# Designing a minibinder against a TfoX N-terminal domain

The target was a bacterial TfoX N-terminal domain-containing protein.

Target sequence: MVGRSEAENFLRDFAHWHCGVRLGYLFGRSALFANRRVFARVVSGRLECRVKRRPHDSKFHWMELCTTGSASQLQAVSDLERSARLVVSRCGNENV

Starting binder sequence: SKRKMTKKEIKLVREAIEAPSLFLAVYALIYLVENSPFVPKREKRKAKRLIRESKRAPMTKRTHRKYRRKFKRKVKKFFEINIANQ

The two are predicted to dock like this:
Amino acid sequence: MVGRSEAENFLRDFAHWHCGVRLGYLFGRSALFANRRVFARVVSGRLECRVKRRPHDSKFHWMELCTTGSASQLQAVSDLERSARLVVSRCGNENV
Amino acid sequence: SKRKMTKKEIKLVREAIEAPSLFLAVYALIYLVENSPFVPKREKRKAKRLIRESKRAPMTKRTHRKYRRKFKRKVKKFFEINIANQ
Repeated sequence: MVGRSEAENFLRDFAHWHCGVRLGYLFGRSALFANRRVFARVVSGRLECRVKRRPHDSKFHWMELCTTGSASQLQAVSDLERSARLVVSRCGNENV
Repeated sequence: SKRKMTKKEIKLVREAIEAPSLFLAVYALIYLVENSPFVPKREKRKAKRLIRESKRAPMTKRTHRKYRRKFKRKVKKFFEINIANQ
């Protein structure tokens, strides 16, 4: 299908190189899961990842990521990796 | 690209060199290939081939370790060349 977006290609690449991450789909669009929890999605053409605004927040928020250009993509990778660790962590345990 | 790396970009590339993340190293290398004018074209072509190869390779424990080492080595090399001539 010619119409797969740059954002969806980016998520597929992430899952390819990140063994703790599964590529899935929400409403026909690509999404990333870690520990059965979604942490990245494509909605209305926007790539978003889950974040906490404060480390102690009980609630996640969606933050838009920019993948236009290699500098933005590098930043997005850093944000995605932080997001993946965040959704896996249950009581502040970030490494295993 | 001919522009200088920002402090933020330098920090991200250093993170990619130091962290155990293959994915950070891949995207740091993509960035340096596109934005490091002092790296010889021949070396950039080799890096592009490595990137393409890794996209097709199954990610087993062995291939992940292989590519992580290769990517980090190239990222460090390109980064050092860029910083030395910036």

All structures and binding outcomes here are predictions from modeled interfaces, not measurements.

## The interface and its surroundings

The first variant combined E9→F and K55→Y, and its predicted binding was far weaker than that of the baseline, the best design so far. Binder E9, in helix 1, had only grazed target A71, whereas K55, in helix 3, had formed a salt bridge with target D13 and contacted H16 and W17. Tyrosine cannot supply that positive charge, but the variant could not be docked reliably, leaving the cause uncertain.

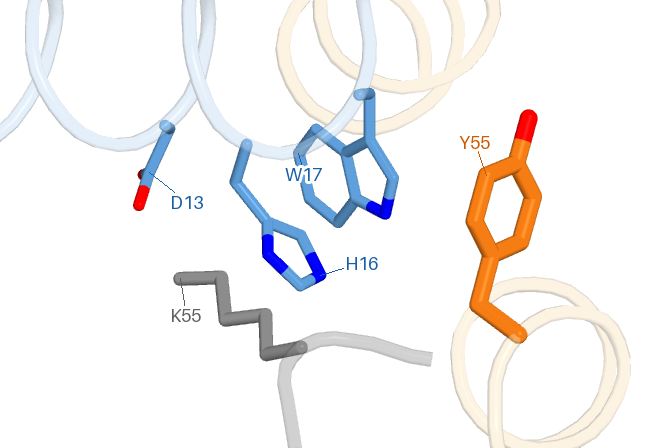
K55→Y overlaid on the earlier pose near D13, H16 and W17, with the old side chain gray, the new one orange and target residues blue. Throughout, dashed lines are the polar contacts of just the one model drawn; a bond that most other predictions lack is treated as absent in the text.

With P40→S, the complex was expected to be about as stable as before. Neither residue at this binder loop position made lasting contact with the target, and the baseline was kept.

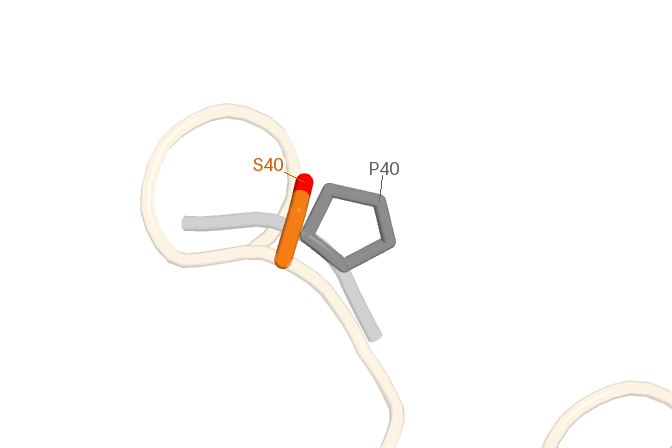
P40→S, with no target residue close enough to draw.

Carrying L22→G and Y31→P, the binder was predicted to be much weaker than the baseline. Glycine gave up the packing on target W17, and proline reached only S70 where tyrosine had also covered A71 and L74. Binder E34 and N35 lost their hydrogen bonds to target S70 as well. Both new residues favor helices poorly and may have disturbed helix 2.

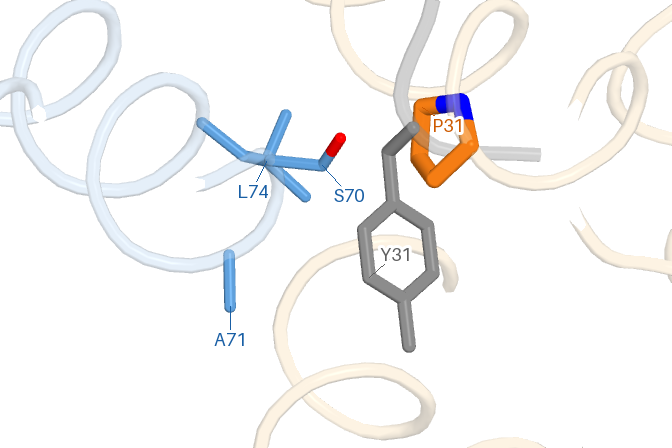
Y31→P beside target S70, A71 and L74.

## Helices 2 and 3

Variant S54→Y behaved as an improved binder in the model and became the baseline. In helix 3, serine had packed on target W17 and made a backbone hydrogen bond with H16. Tyrosine both packed on W17 and hydrogen-bonded to it. That pairing may have outweighed the losses, which included the salt bridge from binder K55 to target D13.

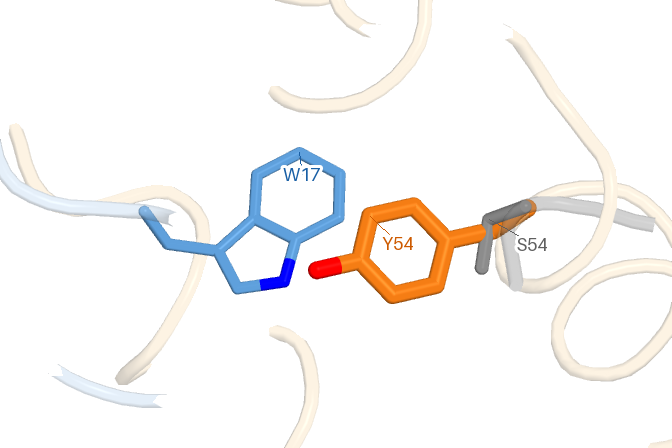
S54→Y beside target W17, with the old binder overlaid on the new pose.

Together, L24→T and N35→M lowered predicted binding. In helix 2, threonine traded leucine's packing on target V77 and S78 for a hydrogen bond to E81, while methionine lost asparagine's bond to target S70. Binder E15 also lost its bond to target S78. Either mutation could have been responsible.

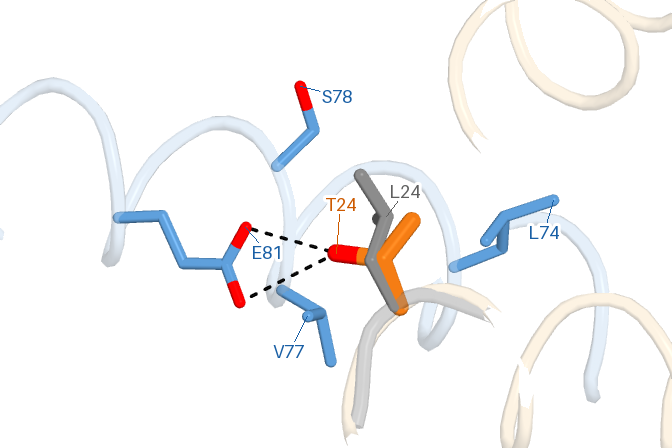
L24→T among target L74, V77, S78 and E81.

With F23→Q, Y31→M and E34→M in place, the modeled binder engaged the target far worse than the baseline did, and no dependable pose emerged. Binder F23 had lain against target D13, F14, W17, H18 and V77, a partly nonpolar pocket that may suit glutamine poorly. The other mutations removed the ring covering target L74 and a hydrogen-bond partner for S70.

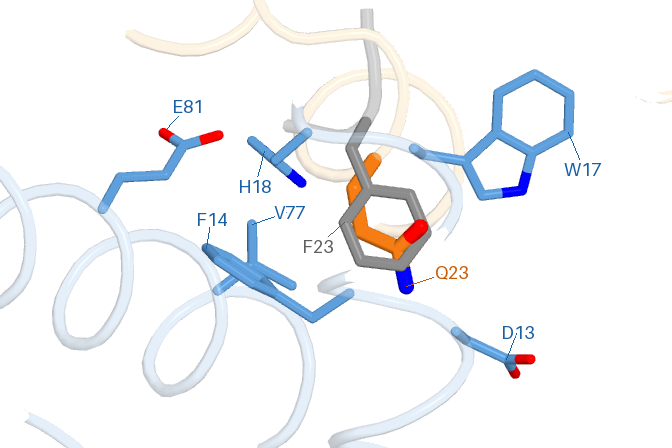
F23→Q near target D13, F14, W17, H18, V77 and E81.

Against the baseline, the combination of E9→D, L24→P and A28→M was predicted to be far weaker. Its placement was too uncertain to assign contacts. Binder E9 had been peripheral, but L24 had packed on target V77 and S78, and A28 on L74. Proline could have distorted helix 2, or methionine could have crowded a space that fitted alanine.

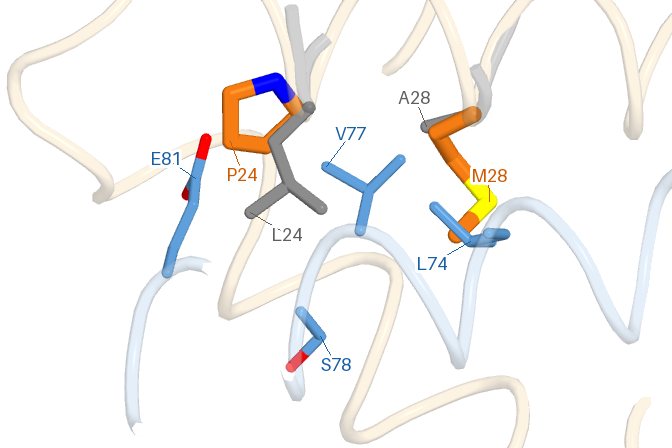
L24→P and A28→M overlaid on the earlier pose near target L74, V77, S78 and E81.

Once the binder acquired K8→Y, S21→A and E34→R, the computed complex was much less stable and had no well-defined arrangement. Binder K8 had scarcely reached target Q75, whereas S21 and E34 had hydrogen-bonded to target E81 and S70. Alanine lacks the hydroxyl and arginine reverses the charge, but their effects could not be separated.

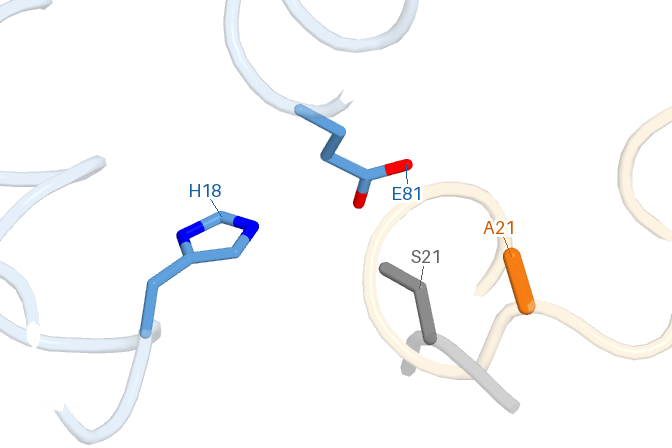
S21→A near target H18 and E81.

## Contacts along helix 2

Carrying L22→K, the binder was predicted to be weaker than the baseline. Leucine had packed on target W17, whereas lysine hydrogen-bonded to its backbone, and binder Y54 lost its own bond to W17. A polar contact was apparently a poor substitute for nonpolar cover of the tryptophan.

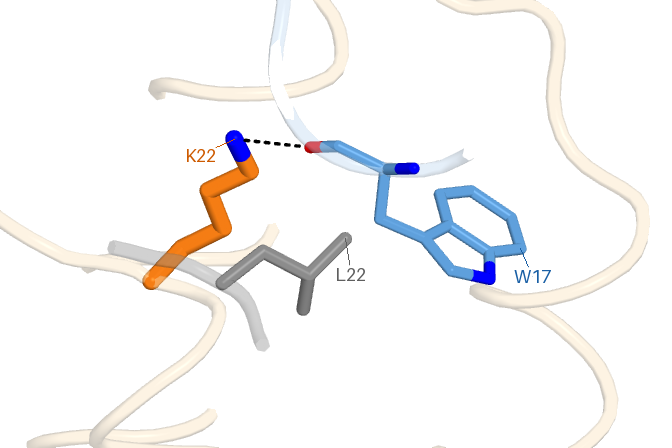
L22→K beside target W17.

The variant with S21→N and Y27→I behaved as a severely compromised binder in the model. Asparagine, in the loop before helix 2, bonded to target H18 instead of E81. Isoleucine retained tyrosine's contacts with target F10, Q73 and L74 but missed V77. Binder L24 and A28 also lost packing, suggesting that the helix sat less snugly.

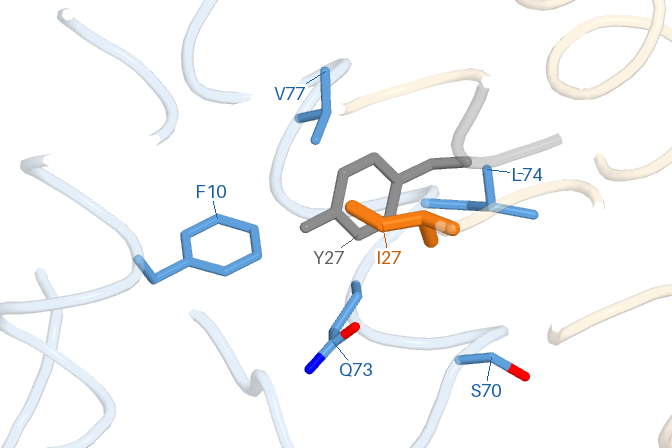
Y27→I among target F10, S70, Q73, L74 and V77.

On its own, L24→P sharply lowered predicted binding. Proline still touched target V77 and exchanged S78 for E81, a modest change for so large a penalty. Because proline lacks a backbone amide hydrogen, strain in helix 2 was a plausible cause. This mutation might also have sufficed to undermine the earlier triple variant containing it.

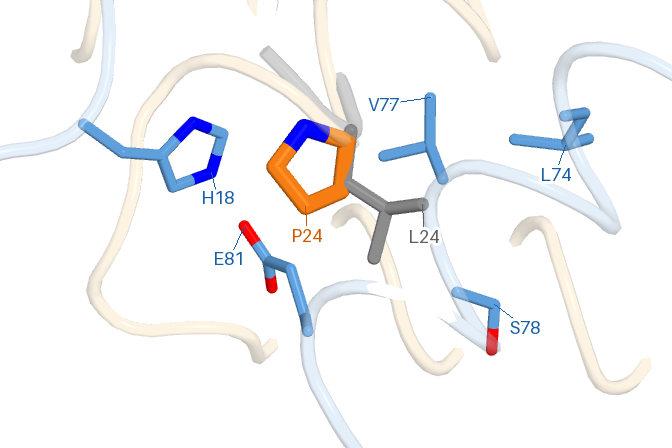
L24→P near target H18, L74, V77, S78 and E81.

With F23→V and F38→Y in place, the target was predicted to be engaged better, and both mutations entered the baseline. Valine kept contact with target W17, H18 and V77 while giving up D13 and F14, and binder K8 regained its packing on target Q75. Loop position 38 had no persistent target contact before or after. A compact nonpolar residue may have fitted the pocket more easily, although neither mutation was tested alone.

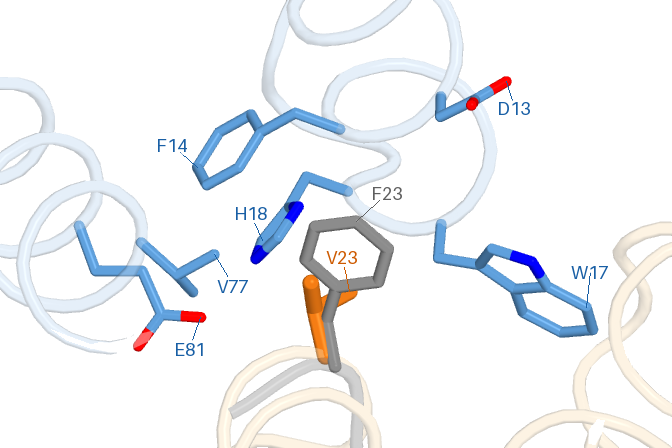
F23→V near target D13, F14, W17, H18, V77 and E81.

Compared with this new baseline, Y27→F with P58→L was far weaker in the prediction. Phenylalanine, lacking tyrosine's hydroxyl, lost target F10 and picked up W17. Leucine, in the loop after helix 3, also packed on W17, which proline had only brushed. Binder L22 meanwhile lost that tryptophan, so the new contacts may have displaced a more useful one.

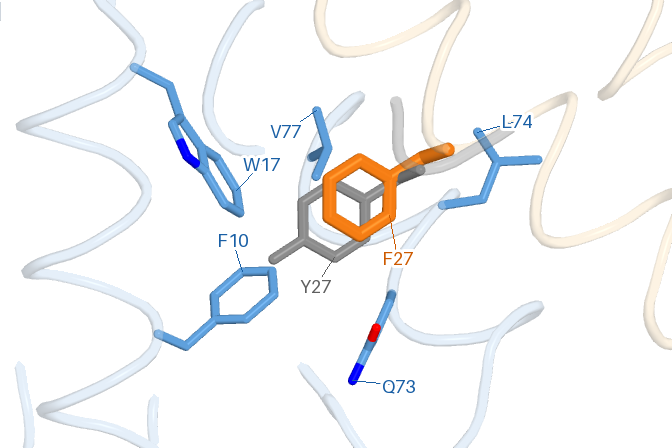
Y27→F among target F10, W17, Q73, L74 and V77.

When the binder acquired A28→V and N35→M, the modeled complex became less stable. Valine packed on target L74 as alanine had, but methionine again lost the hydrogen bond to S70, and the bond from binder E15 to target S78 disappeared. Both variants containing N35→M had now fared worse, which implicated it without isolating it.

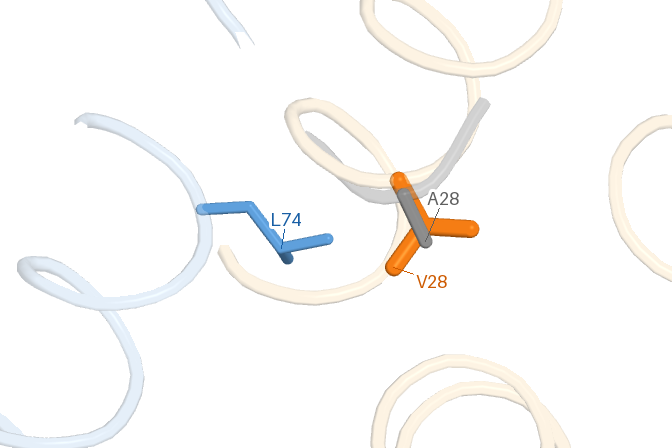
A28→V beside target L74.

## The loops and helix ends

Carrying Y31→T and A57→H, the binder was expected to be much weaker than the baseline. Threonine hydrogen-bonded to the backbone of target S70 but lacked tyrosine's broad packing on S70, A71 and L74. In the loop, histidine lost alanine's backbone bond with target H16 and its packing on W17. Binder L22, T63 and H64 also lost W17, so both ends of the interface were affected.

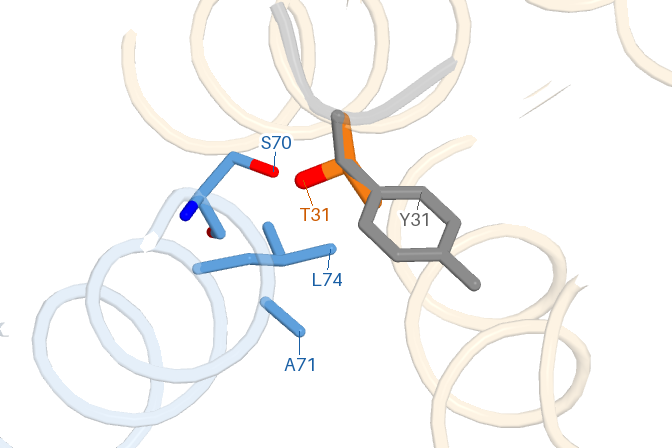
Y31→T beside target S70, A71 and L74.

Variant S21→A behaved as a compromised binder in the model. Alanine still touched target E81 but could not hydrogen-bond to its carboxylate. Binder V23, V26 and Y27 gained packing, while L22 and A57 lost contacts around target H16 and W17. The serine hydroxyl probably helped to position the binder.

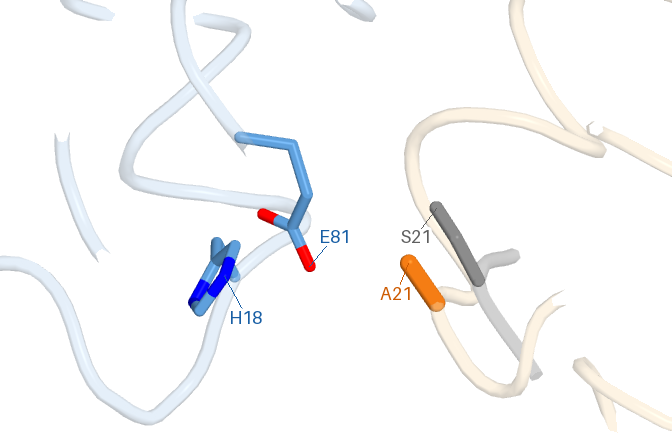
S21→A near target H18 and E81.

Together, P40→S, Y54→S and K76→I raised predicted binding, and all were kept. The restored serine recovered the backbone hydrogen bond with target H16 and, like tyrosine, bonded to W17. Binder V23 gained target F14 and E81, and V26 gained W17, although A57, M59 and T63 stopped packing on it. Position 40 and position 76, in helix 4, made no sustained target contact. Since tyrosine had earlier been favored at 54, the preference may have depended on the other mutations, and the contacts did not settle which change helped.

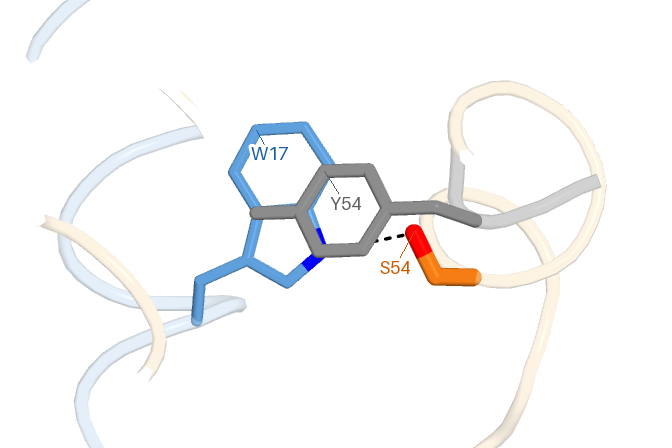
Y54→S beside target W17.

## The resulting complex

This last variant was the best overall, with a confidently modeled interface and far better predicted binding than the start. It differed from the starting binder by F23→V, F38→Y, P40→S and K76→I.

Final binder sequence: SKRKMTKKEIKLVREAIEAPSLVLAVYALIYLVENSPYVSKREKRKAKRLIRESKRAPMTKRTHRKYRRKFKRKVIKFFEINIANQ

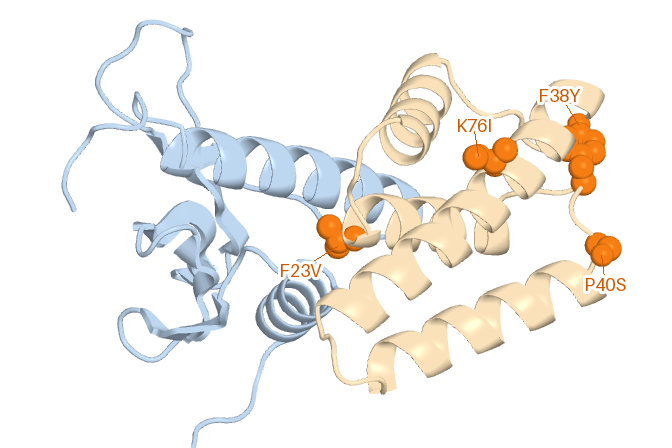
The final complex, with the target pale blue, the binder pale orange and side chains that differ from the start as orange spheres.

## What the target wants

The predictions favored an intact helix 2 laying nonpolar side chains against target W17, L74 and V77. The preferred binder residues were leucine at 22 and 24, valine at 23, alanine at 28 and tyrosine at 27 and 31, although evidence for 23, 27, 28 and 31 came only from combined mutations.

Around this core, the models favored a hydroxyl at binder position 21 for target E81, and retained E34 and N35 for target S70, E15 for target S78 and a positive K55 for target D13. Position 54 accommodated serine or tyrosine, each able to hydrogen-bond to target W17.

The predictions argued against proline in helix 2, removal of the S21 hydroxyl, and trading nonpolar packing for an isolated hydrogen bond. Added contacts did not by themselves make a better design.